# Antibody Fv design against the Caudoviricetes head-to-tail stopper

Target, the head-to-tail stopper: MKQPTMYQHVKLDPAAAAEVGKANLAAEVWTVEFIRPTKQDVVLVNTADAREGKGHMRRLERVPFSALIPAE

Starting Fv, heavy (HC) and light (LC) chains each numbered sequentially: VH: EVQLVESGGGLIQPGGSLRLSCAASGLKLRDYHMSWVRQAPGKGLEWVSVLHLAGYTYYAGSVKGRFTISRDNSKNTLYLQMNSLRAEDTAVYYCARFAQDDNLGVWGQGTTVTVSS VL: DIQMTQSPSSLSASVGDRVTITCRASQSDDSTLNWYQQKPGKAPKLLIYADTSLQSGVPSRFSGSGSGTDFTLTISSLQPEDFATYYCQQIDPDNKSTFGPGTKVDIK

Folding the sequences together gives this model.
């Protein structure tokens, strides 16, 4: 993905997720919750976890733009 | 149009409590990080608290343990519960969504809290 | 805990001057930096977000530069409406924030 935006819903590219051993997360939808344009990376929170307000929230840090695809 | 409107400010004695409200329109508060920022008379901006979109809360050291940020999603309203108020808490209080991307920044007009004997 | 400084604390300048304001963070902490303008009695107005990005609708005479711990806001040709107080703001990956102490830009 060239330029993700804050609060955008994204998925992990399946090939990128598999490469780092996270293939099981490729179907999940994530929300961009922090963006560093100069580093070309983001922090993601699992969209469903954030909406449910659970005590444990799946969060991925320093995810490169290249690993992201738009959700739907 | 996105708007944030603060209310609940007033005059209170030291040691008292006050709850500020921030009514939002044109955005759902649950979808964003939302912050409180204050400004004492003649002084600079001071970040007070954030409610992370995932529900985590963080506080400036000067207010931790005394202030609580919360949200009511059904009323689309952000709150700041302020307990054990001190003279140094005297300020205009703003609610805000900070911009980390183009056109995302929005601030309310502020509500004034005065802590005085 | 991030400490933010700004230099100078105040300055006097004439219309047409080039103005530079610096902001320094005690540590970089994977954060981003915003710049705001504030006039008396009003909420702050965003100028620059994410270190160097110009907010839509802000005049191009404003620019942000720097990275890591050292950042600069530049006004290339000061206009009468630019006399105000300027703040930097650091936002970390947990969305905690710290504002700089401000720089007042006065006429003359």
């Amino acid at each position: 993905m060239k330029q993700p935006t804050m609060y955008q819903h994204v998925k992990l590219d399946p090939a990128a997720a598999a490469e780092v051993g996270k293939a099981n997360l490729a179907a999940e939808v994530w929300t961009v919750e922090f963006i560093r344009p100069t580093k070309q990376d983001v922090v993601l929170v699992n969209t469903a976890d954030a909406r449910e307000g659970k005590g444990h929230m799946r969060r991925l840090e320093r995810v490169p733009f290249s690993a992201l695809i738009p959700a739907e | 149009e996105v708007q944030l409107v603060e209310s609940g400010g007033g005059l209170i004695q030291p040691g008292g409590s006050l709850r500020l409200s921030c009514a939002a329109s044109g955005l759902k508060l649950r979808d964003y990080h939302m912050s409180w920022v204050r400004q004492a008379p003649g002084k600079g901006l001071e970040w007070v608290s954030v409610l992370h979109l995932a529900g985590y809360t963080y506080y400036a050291g000067s207010v931790k343990g005394r202030f609580t940020i919360s949200r009511d999603n059904s009323k689309n309203t952000l709150y700041l519960q302020m307990n054990s108020l001190r003279a140094e808490d005297t300020a205009v209080y703003y609610c805000a969504r900070f911009a980390q991307d183009d056109n995302l920044g929005v601030w309310g007009q502020g509500t004034t809290v005065t802590v005085s004997s | 805990d991030i400490q933010m400084t700004q230099s100078p604390s105040s300055l006097s300048a004439s219309v047409g001057d080039r103005v530079t304001i610096t902001c320094r963070a005690s540590q970089s902490d994977d954060s981003t930096l915003n710049w705001y303008q504030q006039k008396p009695g009003k909420a702050p107005k965003l100028l620059i977000y994410a270190d160097t990005s110009l907010q839509s609708g802000v005049p191009s005479r404003f620019s942000g530069s720097g990275s890591g711990t050292d950042f600069t806001l530049t006004i290339s040709s000061l206009q009468p409406e630019d006399f105000a107080t300027y703040y930097c703001q650091q936002i970390d990956p947990d969305n905690k924030s710290t504002f700089g102490p401000g720089t007042k830009v006065d006429i003359k």

Every structure and binding outcome here was computed, and nothing was measured.

## Trial 1

HC A54→L + LC S31→T + LC D92→E was computed to be strongly unfavorable against the starting baseline. HC A54 had rested on target M57, while both LC residues grazed target F34. The variant could not be placed reliably, leaving the cause unclear.

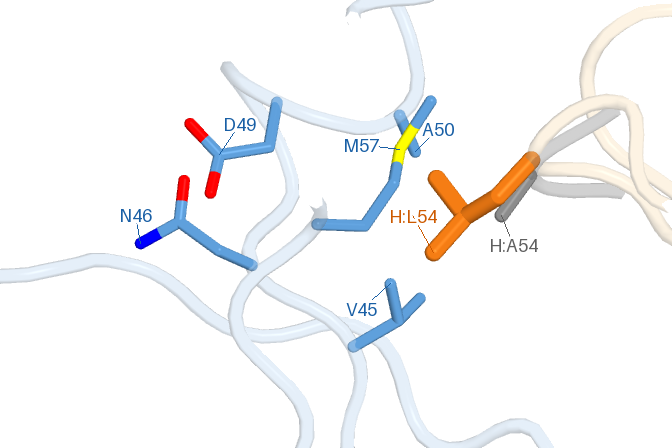
HC A54→L overlaid on the baseline complex, old side chain gray and new orange, with target V45, A50 and M57 in blue. Throughout, dashed lines are the polar contacts of just the one model drawn; only those that persist from model to model count as bonds in the text.

## Trial 2

With HC D31→N + HC R97→Y, predicted binding was greatly reduced. Both original residues had only brushed target Y7. The damage may have been indirect, as HC L104 left target M6 and Y7, and HC D101 left target T5.

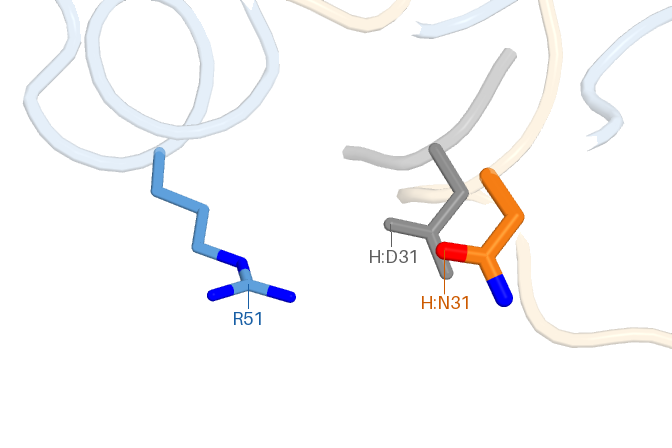
HC D31→N beside target R51.

## Trial 3

Predicted affinity was much lower for HC Q100→L + LC A50→M. The glutamine had lain against target M6 and F34, and the alanine against target P37. No dependable complex emerged to show how their hydrophobic replacements fitted.

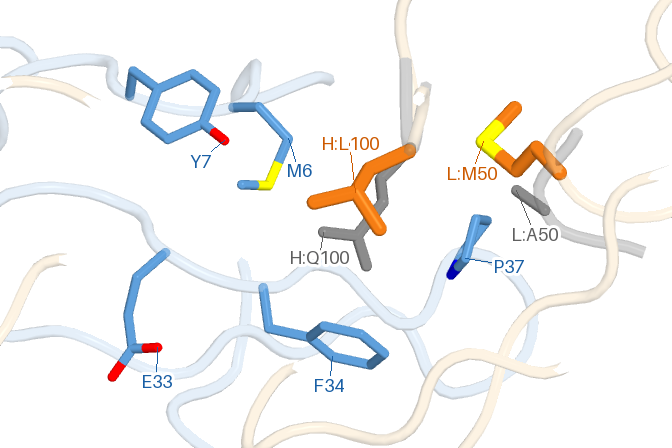
HC Q100→L + LC A50→M with target M6, F34 and P37.

## Trial 4

HC D101→P + LC D30→Y + LC A50→W + LC D92→T was expected to reduce affinity sharply. HC 101 lost its hydrogen bond to the target M6 backbone, and LC 30 its salt bridges to target R36 and R62. The tryptophan's added reach to target Q3 and I35 apparently could not compensate.

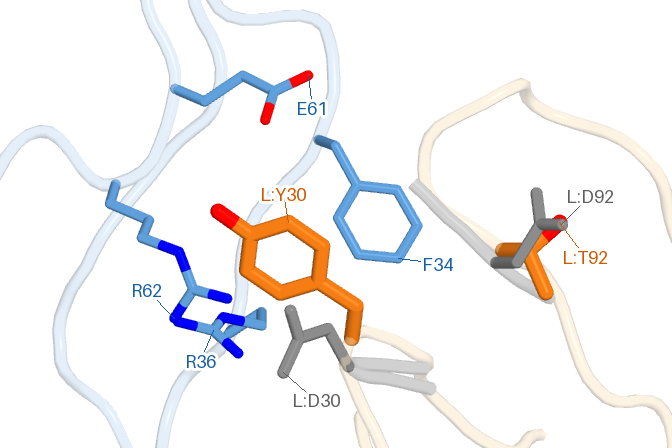
LC D30→Y + LC D92→T with target F34, R36 and R62.

## Trial 5

LC D30→E + LC N95→V left predicted binding essentially unchanged, and the baseline stayed. Glutamate kept the salt bridge to target R62 but not R36, and valine gave up a hydrogen bond to the target E33 backbone. Neither lost interaction seemed essential.

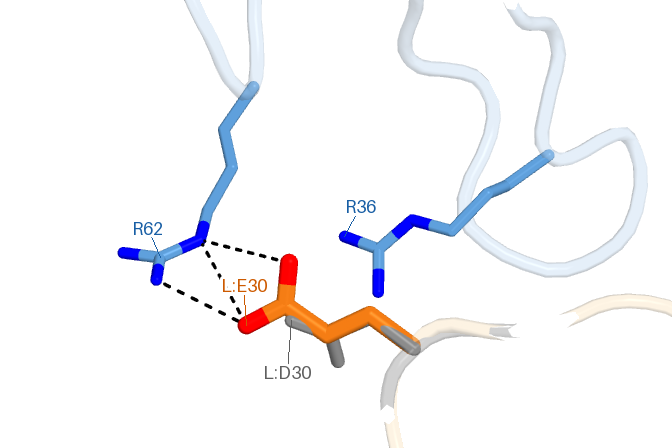
LC D30→E with target R36 and R62.

## Trial 6

HC A54→F + LC D92→L + LC P93→Y was computed to be unfavorable. Phenylalanine extended beyond target M57 to T31, V45 and A50. However, target R59 lost its hydrogen bond to the LC 93 backbone and its salt bridge to LC D94, possibly outweighing the new packing.

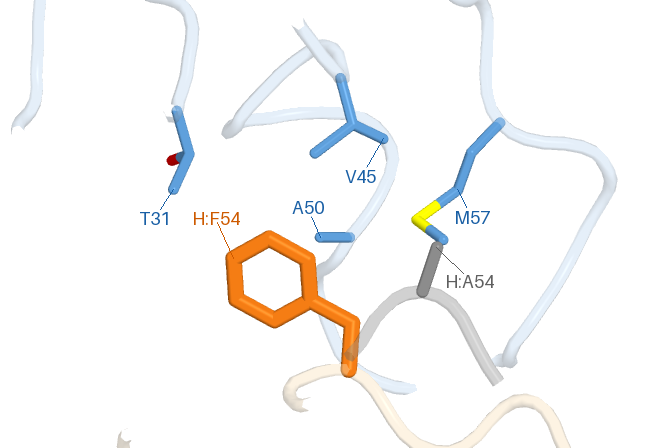
HC A54→F among target T31, V45, A50 and M57.

## Trial 7

For HC Y32→W + LC N95→H, predicted affinity was lower. Tryptophan stayed on target Y7, while histidine kept the bond to the target E33 backbone, added another to E33 and met F34. These contacts did not explain the decline.

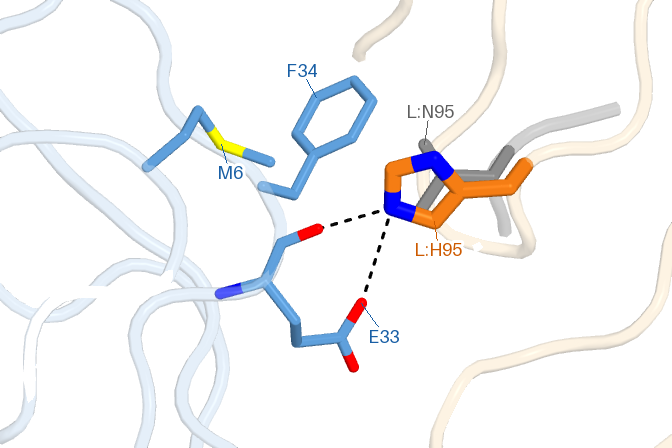
LC N95→H near target M6, E33 and F34.

## Trial 8

LC D30→M + LC S31→F greatly reduced predicted binding. Methionine removed the charge that had paired with target R36 and R62, and phenylalanine added bulk where serine had skimmed target F34. Either could have hurt, but the modelled complex was too uncertain to tell.

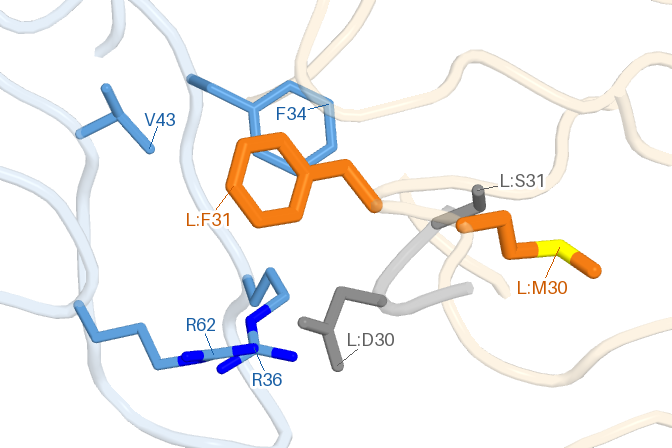
LC D30→M + LC S31→F overlaid on the baseline complex near target F34, R36 and R62.

## Trial 9

HC D31→E + HC A54→Y was computed to be highly unfavorable. The aspartate had lightly touched target Y7, and the alanine had sat against target M57. Without a trustworthy placement of the variant, neither mutation could be blamed.

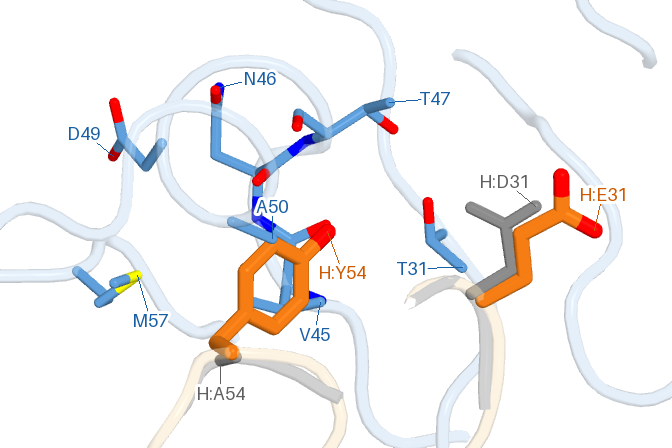
HC A54→Y + HC D31→E overlaid on the baseline complex near target V45, A50 and M57.

## Trial 10

Predicted affinity was far lower with HC L53→F + HC Q100→P + HC L104→F + LC D92→K. HC 53 kept target Y7 but left E33 and V45, and HC 104 disengaged. HC H33 and D101 also lost hydrogen bonds to the target backbone, perhaps because the mutations reshaped CDR-H3.

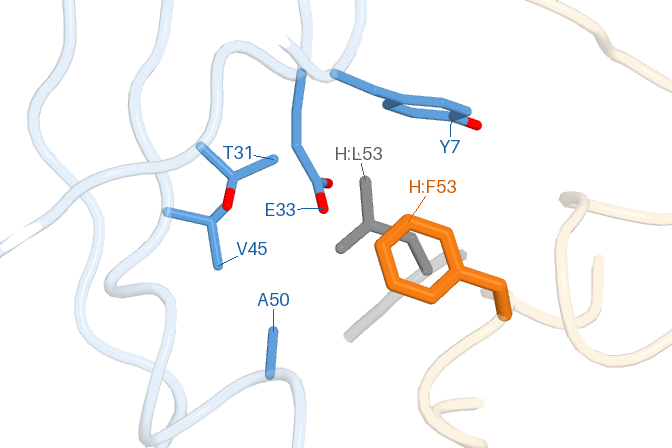
HC L53→F with target Y7, E33 and V45.

## Trial 11

HC D31→G + LC P93→R + LC N95→Y was expected to reduce affinity substantially. The arginine abandoned proline's contacts with target F34 and R59 and sat near the like-charged target R62. The whole Fv shifted, breaking the hydrogen bonds from HC H33 to target Y7 and E33, a plausible source of the loss.

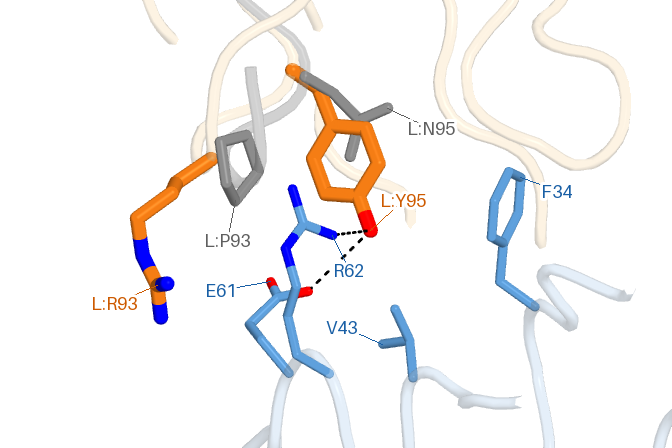
LC P93→R + LC N95→Y near target F34, E61 and R62, with the baseline Fv overlaid on the new complex.

## Trial 12

After HC L53→Q + LC T32→I + LC N95→S, predicted binding was severely reduced. The original residues had met target Y7, E33 and V45 (HC 53), R36 (LC 32) and the E33 backbone (LC 95). Polar glutamine may have suited leucine's largely hydrophobic site poorly, though no reliable structure showed this.

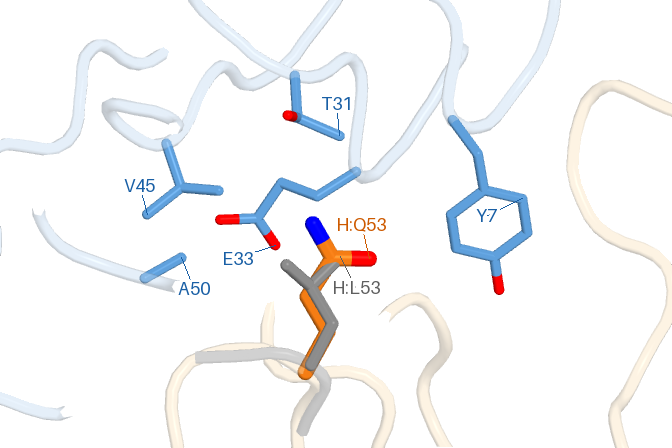
HC L53→Q overlaid on the baseline complex near target Y7, E33 and V45.

## Trial 13

HC L53→F + LC P93→I improved predicted binding and became the baseline. Unlike in trial 10, phenylalanine kept all of leucine's partners and added target T31. Isoleucine traded target F34 for V43 and E61 while preserving its backbone hydrogen bond to R59, and LC D51 gained a bond to target T38. Broader packing probably helped, though neither mutation was tested alone.

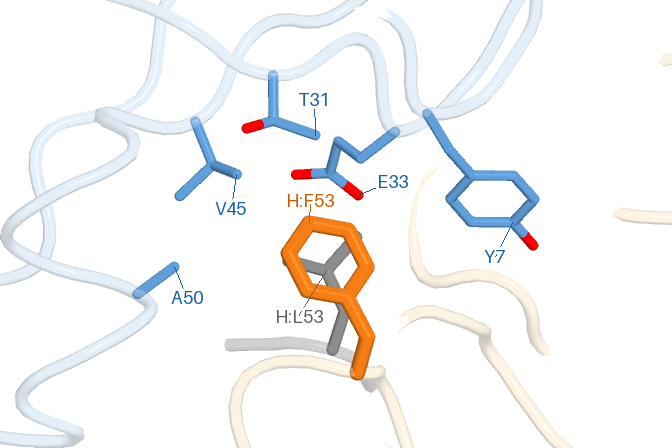
HC L53→F with target Y7, T31, E33 and V45.

## Trial 14

HC Q100→H + LC T32→E + LC D51→S was computed to be very unfavorable. HC 100 lost target F34, and LC 32 left target R36 despite its new complementary charge. The short serine no longer hydrogen-bonded to target T38. Together these losses likely loosened the interface.

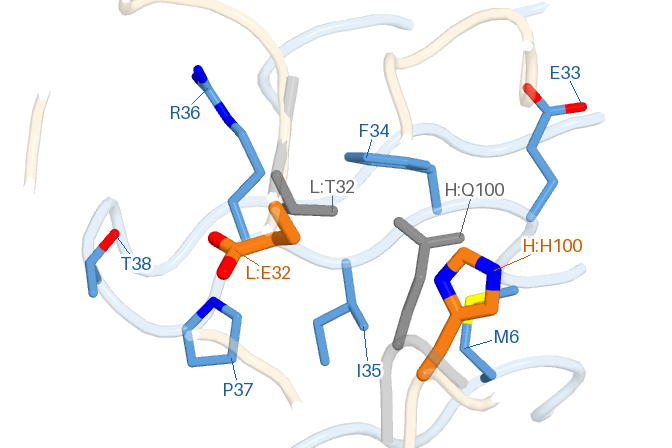
HC Q100→H + LC T32→E with target M6, F34 and R36.

## Trial 15

Predicted affinity was higher with HC H52→K + HC A54→S + LC D94→N, which became the baseline. Lysine replaced histidine's hydrogen bond to target E33 with a salt bridge, possibly worth the proximity of positive target R59. Asparagine hydrogen-bonded to R59, which the aspartate had by then only grazed. Serine kept target M57 but left A50.

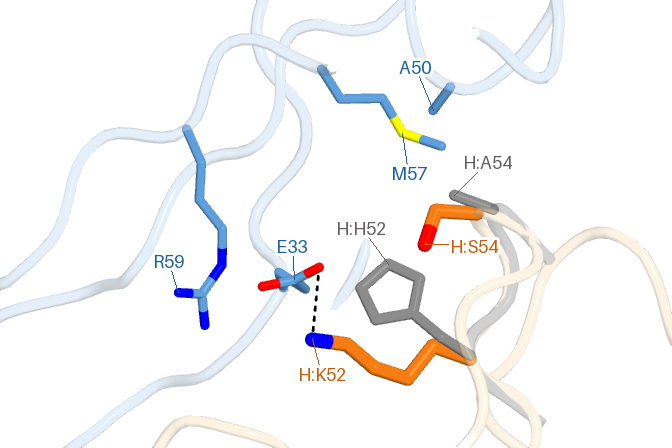
HC A54→S + HC H52→K with target E33, M57 and R59.

## Trial 16

HC S54→Y + HC L104→G + LC D51→E + LC N95→Y was expected to enhance affinity and was carried forward. HC Y54 spread from target M57 onto E33, V45 and A50 and hydrogen-bonded to E33, as suits a ring with a polar tip. LC Y95 exchanged a bond to the target E33 backbone for packing against F34, and LC E51 still bonded to target T38. Glycine gave up target M6 and Y7, but may have let HC Q100 form its new bond to the target I35 backbone.

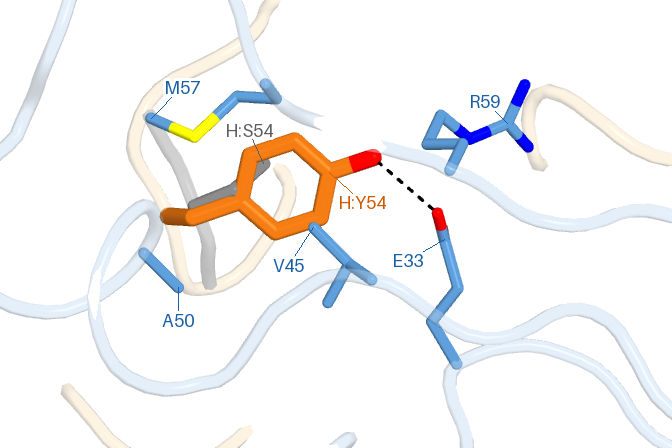
HC S54→Y among target E33, V45, A50 and M57.

## Trial 17

With HC Y56→H + LC I93→R, predicted binding was about the same, so the baseline was kept. Arginine left target V43 for F34 and formed a salt bridge with E61. Histidine stayed on target M57 but lost the hydrogen bond to the G55 backbone, so gains and losses may have cancelled.

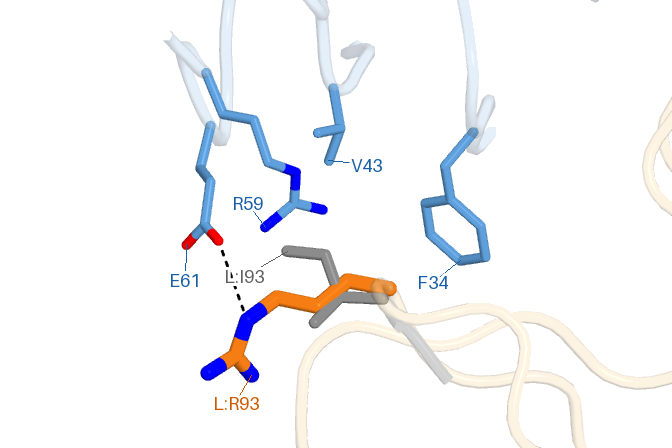
LC I93→R with target F34, V43, R59 and E61.

## Trial 18

LC D29→V + LC D30→E was computed to be roughly neutral and was not adopted. LC 29 made no lasting target contact in either form. Glutamate kept the salt bridges to target R36 and R62 and added packing, perhaps offset by approaching negative target E61.

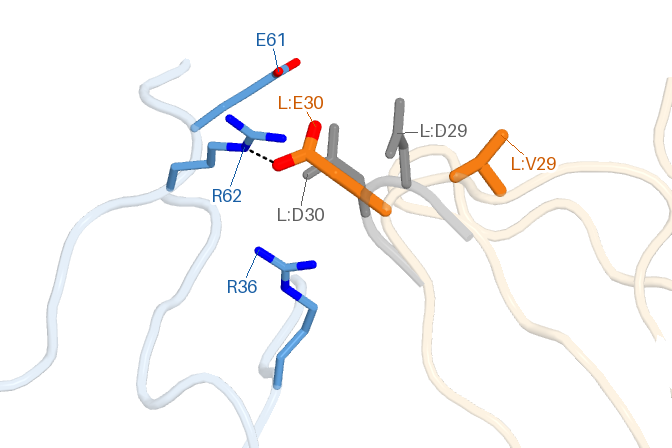
LC D30→E + LC D29→V near target R36, E61 and R62.

## Final design

The best design came from trial 16: VH: EVQLVESGGGLIQPGGSLRLSCAASGLKLRDYHMSWVRQAPGKGLEWVSVLKFYGYTYYAGSVKGRFTISRDNSKNTLYLQMNSLRAEDTAVYYCARFAQDDNGGVWGQGTTVTVSS VL: DIQMTQSPSSLSASVGDRVTITCRASQSDDSTLNWYQQKPGKAPKLLIYAETSLQSGVPSRFSGSGSGTDFTLTISSLQPEDFATYYCQQIDINYKSTFGPGTKVDIK

It carried HC H52→K + L53→F + A54→Y + L104→G and LC D51→E + P93→I + D94→N + N95→Y. Predicted binding was greatly improved over the start, and the interface was modelled with confidence.

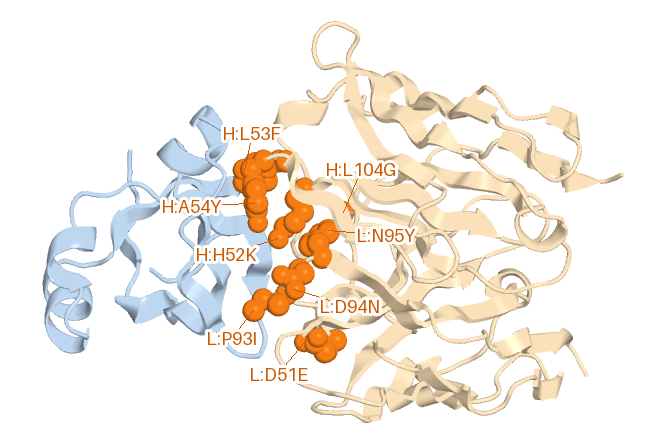
The final complex, with the target pale blue, the Fv pale orange and side chains that differ from the start as orange spheres.

## What the predictions favored

Mutations always came in groups, so these preferences were inferred. In CDR-H2, the predictions favored lysine at HC 52 against target E33, and aromatics at HC 53 and 54 over target Y7, T31, V45, A50 and M57. HC H33, Q100 and D101 supplied hydrogen bonds to the target backbone.

On the LC, they favored an acid at 30 facing target R36 and R62, an acid at 51 bonding to target T38, and tyrosine at 95 on target F34. LC 93 accepted isoleucine or arginine when its backbone still bonded to target R59.

Combinations to avoid included those that removed the LC 30 charge, put proline at HC 100 or 101, or made HC 53 polar. Context also mattered: HC F53, HC Y54 and LC Y95 each appeared in a strongly unfavorable variant too. Added aromatic packing was favored only where most of the surrounding polar contacts held.